Mutating a minibinder against a Sphingomonadales acyltransferase

The target was an acyltransferase from Sphingomonadales, or possibly one domain of it.

Target sequence: MSMPTELSVPKRGLRQRLRYAFQKRFWGLDIDPSAYIALDAYIDRTNPRGIHIASDCYIAMGAIVLSHDMTRGIRPHTRIGKGAVIGARAVIMPGVTVGEYAHVMPGAVVLRDVPEGGRVAGNPAKILAEDS

Starting binder: SNEELEERIMALYEEALDLYAASSSRRLQYRFERMMDRYIEELPDEPPEEEAERLEEDIREMIALFRAAQ

This is the structural model for those sequences.
């Protein structure tokens, strides 16, 4: 909770260059360079055009983001919204949209869209009770 | 200069990524992933020259290991 970082104006140190090179090379072009994606996170390489990762996202170690068609005969588009946090070893199923600033808790298996600011946990993931 | 060192590291890193992608050794792939994850987590954006040189040496070692396993 101590970070949203919106400040990546084009100053790139060595650390950020290393991260970005891996992300760009293996995860397609529609990944905002401000996104942090752990090196061992799996971003679907079968349908990279279906992967859309917006600015300031955090995708933690061992997370899995899929965009490969299962049985529907289409190429779904999976979207991770601005500032969303994908927890360690969470799984985002093909075609899911994770809303801006949403928080997918570690280990969650997300089968359906997560609303903006939503918090989800579990397998299958369910929206955690909020202030109401 | 630090700029020359940084560019040299990036060139080696790109080579390591090619070898990583082509490798059939999951042990080496995992080792490379953990090494880089540790550096990315711990390295400051403007690292001291000595830490950058250590990273360069570690990347060169991984390149050699990947090539030997081909």
């Amino acid at each position: 909770m101590s970070m949203p970082t919106e400040l990546s104006v084009p100053k790139r140190g060595l650390r950020q260059r290393l991260r970005y090179a891996f992300q760009k090379r293996f995860w397609g072009l529609d990944i905002d360079p401000s996104a942090y994606i752990a090196l061992d996170a799996y971003i679907d390489r079968t349908n990279p055009r279906g992967i859309h990762i917006a600015s300031d996202c955090y995708i933690a170690m061992g997370a899995i983001v899929l965009s490969h068609d299962m049985t529907r005969g289409i190429r779904p588009h999976t979207r991770i919204g601005k500032g969303a946090v994908i927890g360690a070893r969470a799984v985002i199923m093909p075609g899911v949209t994770v809303g801006e600033y949403a928080h997918v808790m570690p280990g969650a298996v997300v089968l359906r869209d997560v609303p903006e600011g939503g918090r989800v946990a579990g397998n299958p993931a369910k929206i955690l009770a909020e202030d109401s | 200069s630090n700029e020359e060192l940084e560019e040299r590291i990036m060139a080696l890193y790109e080579e390591a990524l090619d070898l990583y992608a082509a490798s059939s050794s999951r042990r080496l792939q995992y080792r490379f992933e953990r090494m880089m994850d540790r550096y990315i987590e711990e390295l400051p954006d403007e690292p001291p020259e000595e830490e950058a040189e250590r990273l360069e040496e570690d990347i060169r070692e991984m390149i050699a290991l990947f090539r030997a396993a081909q």

Every structure and every verdict on binding here comes from computation, with no experimental measurement behind it.

The first mutant combined Glu14Tyr in the binder's first helix with Glu41Arg in its second, and it ranked higher than the start. The starting design had no reliable placement on the target. Now Tyr14 rested against target Ala21, and Arg41 made a backbone hydrogen bond with target Arg15. Either mutation could have been responsible, and both were kept as this mutant became the reference.

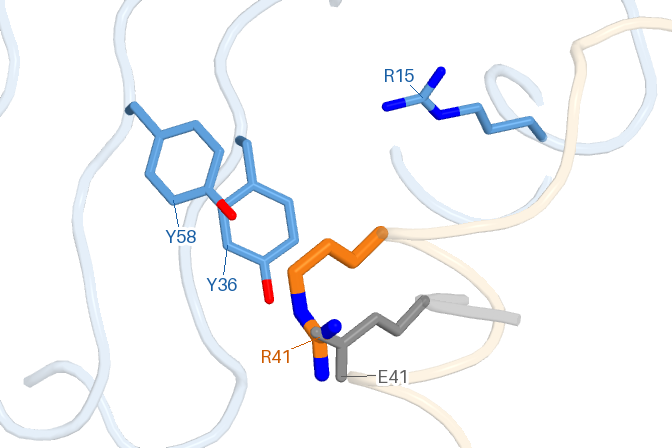
Glu41Arg near target Arg15, Tyr36 and Tyr58, with the old side chain in gray, the new one in orange and target residues in blue. These views use one predicted model apiece and draw its polar contacts as dashes; the description keeps to bonds found in a majority of the models.

With Glu6Lys, Glu7Gly, Tyr14His and Glu33Asp, predicted affinity decreased sharply, and the model could no longer place the binder with confidence. Glu6 and Glu7 had formed salt bridges with target Arg17, which neither lysine nor glycine can do. Tyr14 had touched target Ala21, and Glu33 target Leu39. Losing the charge pairing may have mattered, but no single mutation could be blamed. The reference stayed.

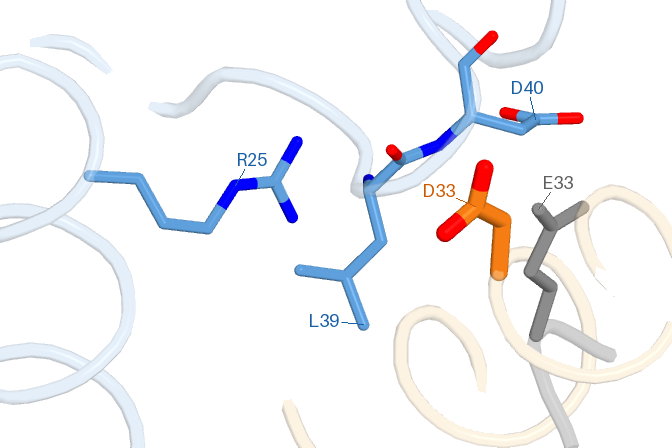
Glu33Asp with target Arg25, Leu39 and Asp40.

Tyr13Thr and Leu17Ile in the first helix, together with Gln29Arg in the second, ranked higher. Position 13 went from touching target Leu18 and Ala21 to touching Leu18 and Phe22, while position 17 moved from Ala21 to Phe22 and Phe26. Position 29 made no lasting contact either way. Binder Tyr14 and Asp18 also reached target Arg25, and Tyr20 reached Phe26, though Met10 left target Leu14. The helix seemed to have found a better fit along the target's aromatic residues, and this became the reference.

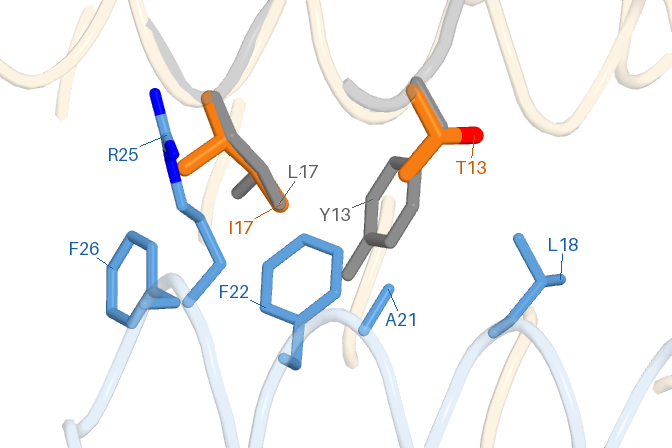
Tyr13Thr and Leu17Ile, with the old binder laid onto the new pose, beside target Leu18, Ala21, Phe22, Arg25 and Phe26.

A mutant carrying Met10Asp, Asp18Leu, Leu43Gln and Asp45Leu ranked far lower and was dropped. No dependable pose remained. Met10 had lain against target Arg17 and Leu18, and Leu43 against target Leu14, and both became polar. Meanwhile, leucine could replace neither Asp18's salt bridge to target Arg25 nor the side-chain hydrogen bonds from Asp45, in a binder loop, to the target backbone from Gly13 to Gln16. Any of these mismatches could have contributed.

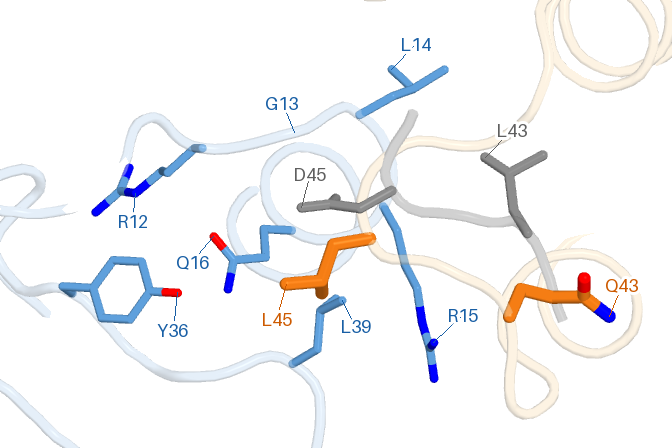
Asp45Leu and Leu43Gln, laid onto the earlier pose, with target Arg12 through Gln16, Tyr36 and Leu39.

Thr13Tyr with Tyr14Glu brought a large decrease in predicted affinity, leaving the reference unchanged. Thr13 had sat against target Leu18 and Phe22, and Tyr14 against Ala21 and Arg25, but the mutant's placement was uncertain. Tyrosine at 13 had been compatible with the earlier pose, which casts some suspicion on losing the ring at 14, although it might also have crowded the newer arrangement.

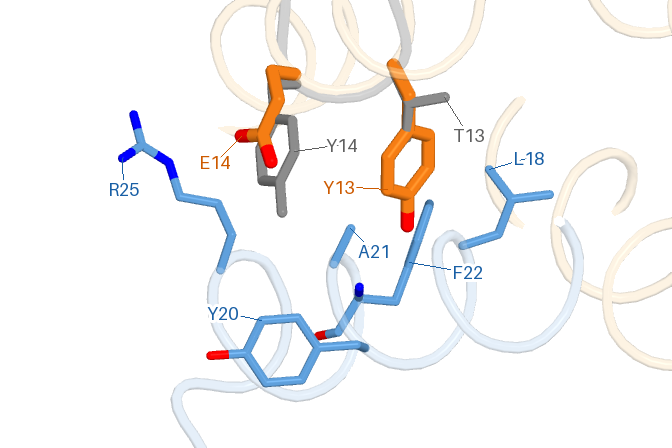
Thr13Tyr and Tyr14Glu, laid onto the earlier pose, with target Leu18, Tyr20, Ala21, Phe22 and Arg25.

Ile9Phe, Phe32Val, Leu43Tyr and Asp45Ser together ranked far lower and were not kept. Again there was no trustworthy pose. Ile9 and Leu43 had both touched target Leu14, where larger rings may not have fitted. Valine offered less surface than Phe32 for covering target Phe22, and serine lacked the charge and reach that Asp45 had brought to the target backbone.

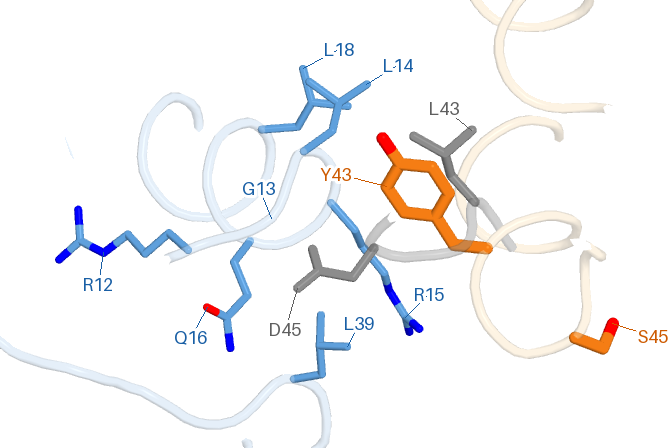
Asp45Ser and Leu43Tyr, laid onto the earlier pose, with target Arg12 through Gln16, Leu18 and Leu39.

Predicted affinity fell steeply with Ala11Pro, Glu33Gln and Glu56Lys, so the reference held. The binder lost its defined position, yet of these residues only Glu33 had been in steady contact, with target Phe26. The contacts explained little. Proline lacks the backbone NH needed for helical hydrogen bonding, so a disrupted first helix was a plausible cause.

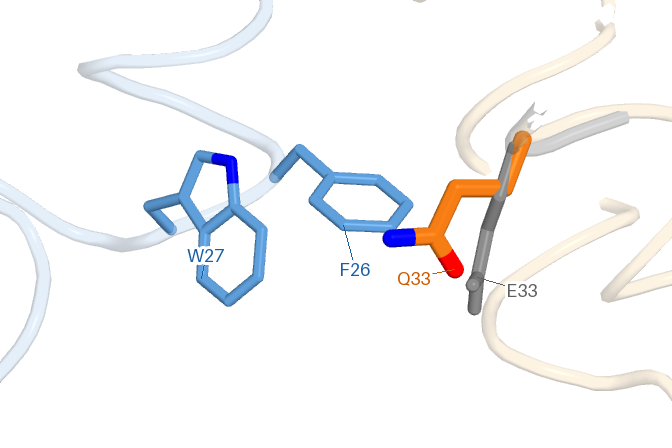
Glu33Gln, laid onto the earlier pose, with target Phe26 and Trp27.

The combination of Ile17Ala, Asp18Asn, Ile40Leu and Leu55Ala ranked far lower and was set aside. Ala17 still reached target Phe26 but lost Phe22, as did binder Thr13. Asn18 made a hydrogen bond to target Arg25 in place of the salt bridge, and Ala55, in the third helix, gave up a faint touch on target Leu14 and Leu18. Leu40 kept Ile40's contacts with target Arg15, Leu18, Arg19 and Phe22. Poorer coverage of Phe22 was a likely contributor.

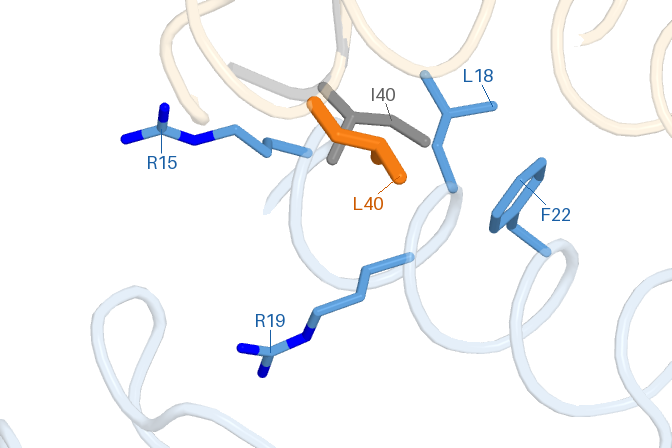
Ile40Leu with target Arg15, Leu18, Arg19 and Phe22.

Tyr20Ala, alone in the first helix, increased predicted affinity greatly and gave a new reference. Tyrosine had pressed against target Phe26, whereas alanine only grazed it. Elsewhere, binder Met10 gained target Leu14, Ile17 gained Ala21 and Glu33 gained Trp27, while Thr13 lost Phe22 and Asp45 lost its hydrogen bond to the Leu14 backbone. The bulky ring had perhaps kept the helices from settling, so a residue in contact was not necessarily helping.

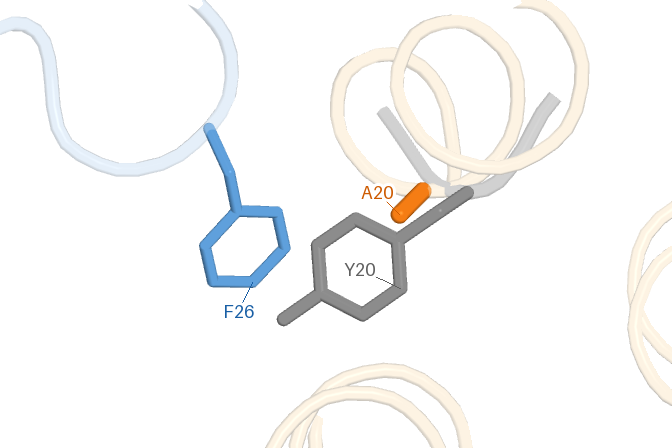
Tyr20Ala beside target Phe26.

Arg8Glu left the ranking essentially unchanged and was not adopted. Neither side chain at this first-helix position made steady contact with the target, which probably explains why reversing the charge mattered so little.

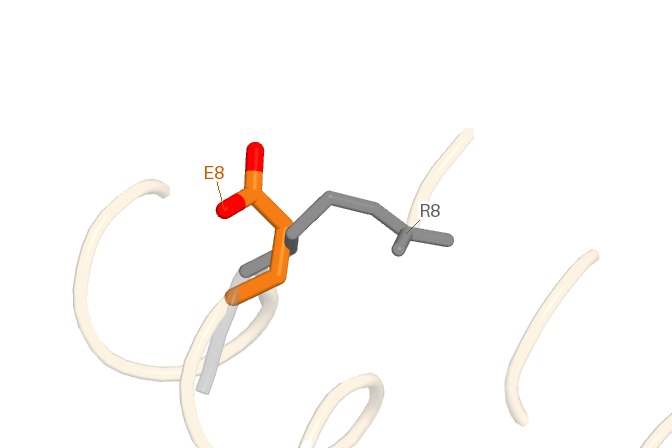
Arg8Glu, with no target residue close enough to be drawn.

Ala21Arg, Ser24Gly, Glu33Gly and Ala52Leu ranked higher as a group and became the reference. Arg21 came close to target Arg25, a like charge, while loop position 24 stayed clear of the target and Leu52 brushed target Leu14. Glu33 had touched target Phe26 and Trp27 and paired with Arg45, but glycine only skimmed Phe22 and Phe26.

Around these mutations, binder Ala20 settled onto target Phe26, Leu43 met Arg15, and Asp45 formed a salt bridge with Arg15. Binder Glu6 lost its bridge to target Arg17, Ile9 left Leu14, and Ile40 left Phe22. Removing bulk near Phe26 may have helped again, but these mixed changes did not single out a cause.

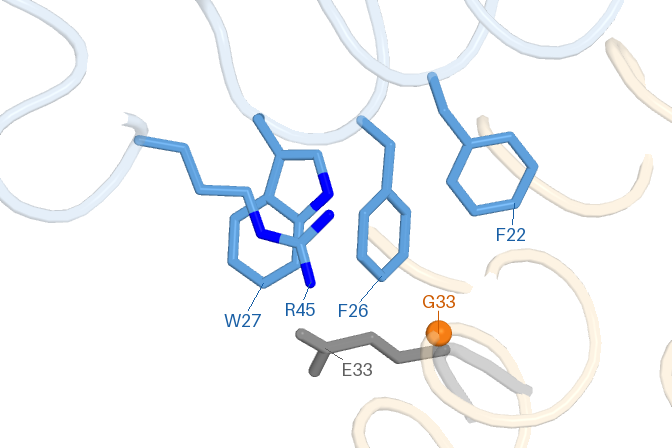
Glu33Gly with target Phe22, Phe26, Trp27 and Arg45.

Asp18Asn, Arg21Thr and Ile40Val ranked about level with the reference, which was retained. Asn18 lost the salt bridge to target Arg25, while Thr21 removed the like charge beside it, so the effects may have cancelled, or both may have been small. Val40 preserved the backbone hydrogen bond to target Arg15 and the packing against Leu18 and Arg19.

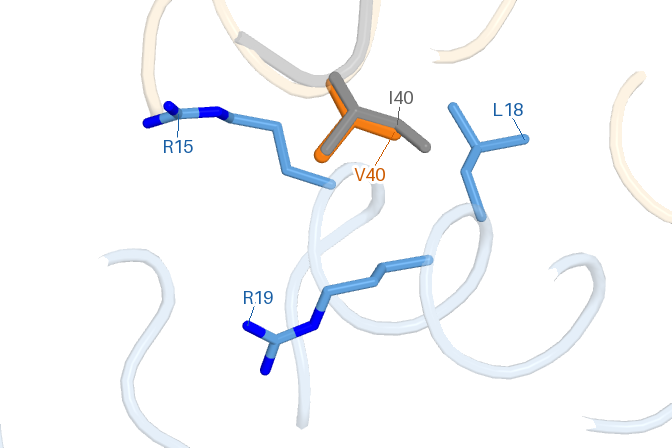
Ile40Val with target Arg15, Leu18 and Arg19.

Predicted affinity hardly moved with Arg29Lys, Phe32Tyr and Leu52Ile, and none was carried forward. Each swap preserved both the general chemistry and the contacts. Tyr32 lay against target Phe22 and Phe26 as phenylalanine had, Lys29 still grazed Phe26, and Ile52 still brushed target Leu14.

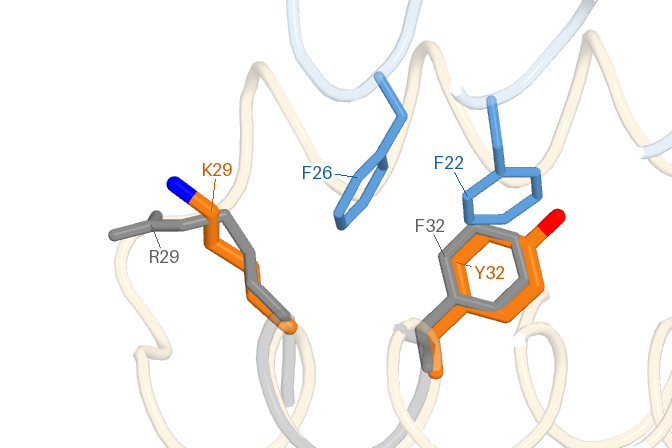
Phe32Tyr and Arg29Lys with target Phe22 and Phe26.

The mutant with Glu6Arg, Tyr14Glu, Asp18Glu and Asp45Phe ranked lower, and the reference stood. Arg6 had a looser hold on target Leu14, and Glu14 barely reached target Ala21 and Arg25, where tyrosine had packed. Glu18 kept its charge but lost the salt bridge to Arg25, and Phe45 lost the one to target Arg15. Contacts thinned at every mutated site, so the cost may have been shared.

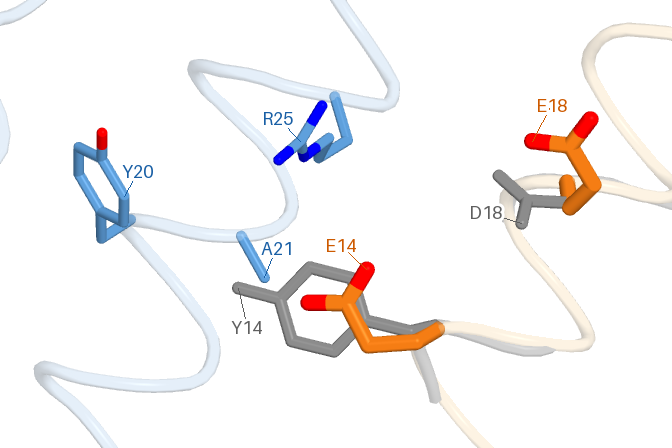
Tyr14Glu and Asp18Glu with target Tyr20, Ala21 and Arg25.

Arg21Ala made no real difference to the ranking, so Arg21 stayed. Alanine removed the positive charge near target Arg25 and made no contact of its own. This suggested that the repulsion cost little, and that the earlier group containing Ala21Arg owed its gain to its other mutations.

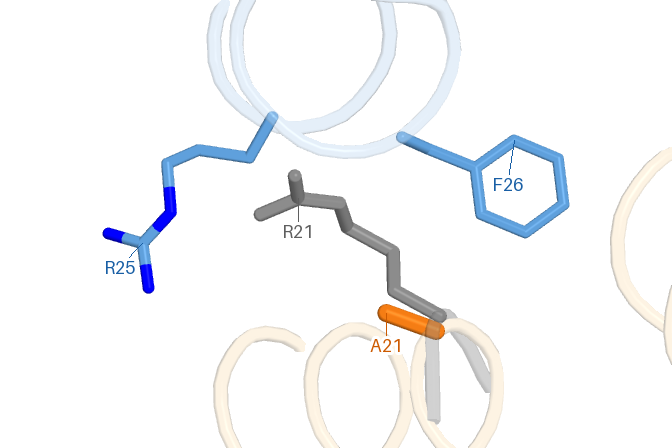
Arg21Ala with target Arg25 and Phe26.

Tyr14Phe with Ala20Pro decreased predicted affinity and was discarded. Phe14 kept the packing against target Ala21 and Arg25, but Pro20 lost target Phe26, which binder Arg29 now leaned on. Proline distorting the first helix seemed the likelier explanation, though a role for the missing tyrosine hydroxyl could not be excluded.

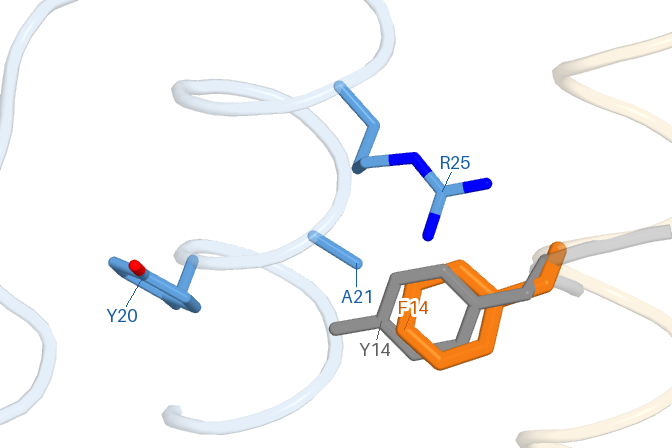
Tyr14Phe with target Tyr20, Ala21 and Arg25.

Arg41Gln ranked about the same, and the reference kept its arginine. The backbone hydrogen bond with target Arg15 survived, as might be expected of a contact that does not rely on the binder's side chain.

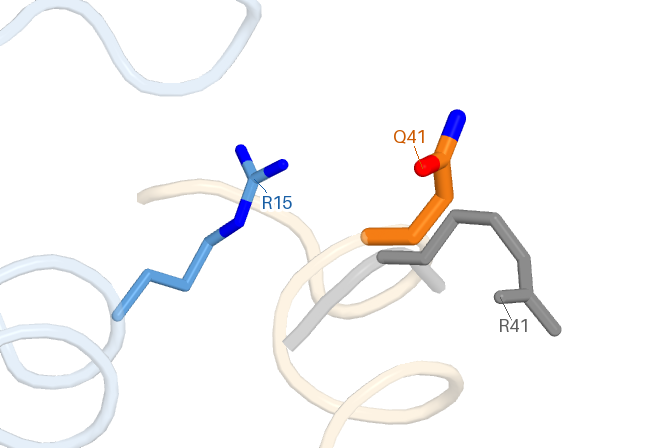
Arg41Gln beside target Arg15.

The best design overall was the reference established by Ala21Arg, Ser24Gly, Glu33Gly and Ala52Leu, which also carried Tyr13Thr, Glu14Tyr, Leu17Ile, Tyr20Ala, Gln29Arg and Glu41Arg. It ranked far higher than the start and had a confidently predicted interface.

Its sequence: SNEELEERIMALTYEAIDLARASGSRRLRYRFGRMMDRYIRELPDEPPEEELERLEEDIREMIALFRAAQ

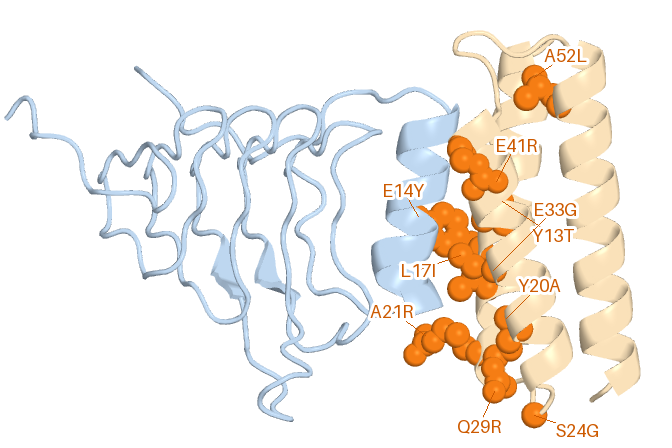
The whole final complex, with the target in pale blue, the binder in pale orange and side chains that differ from the start as orange spheres.

The predictions favored a binder that covers the target's helical strip of Leu14, Leu18, Ala21, Phe22 and Phe26 with mostly nonpolar side chains. Binder Met10, Thr13, Ile17, Met36 and Ile40 supplied much of that surface, along with a ring at 14 against target Ala21 and Arg25 and another at 32 against Phe22 and Phe26. Valine appeared acceptable at 40, as did tyrosine at 32. The clearest single preference was for a small residue at 20, where alanine far outranked tyrosine.

Around that strip, the favored design paired acids with the target's arginines: Glu7 with Arg17, Asp18 with Arg25, Asp37 with Arg45 and Asp45 with Arg15. None was tested alone, and the Asp18 bridge could be lost without a net penalty in one combination. Binder positions 40, 41 and 43 added backbone hydrogen bonds with target Arg15, while the side chains at 8, 21 and 41 tolerated substitution. The predictions argued against bulk at 20 and, less directly because the mutations came in groups, against proline in the first helix, shrinking Ile17, and replacing Asp45 or the ring at 14.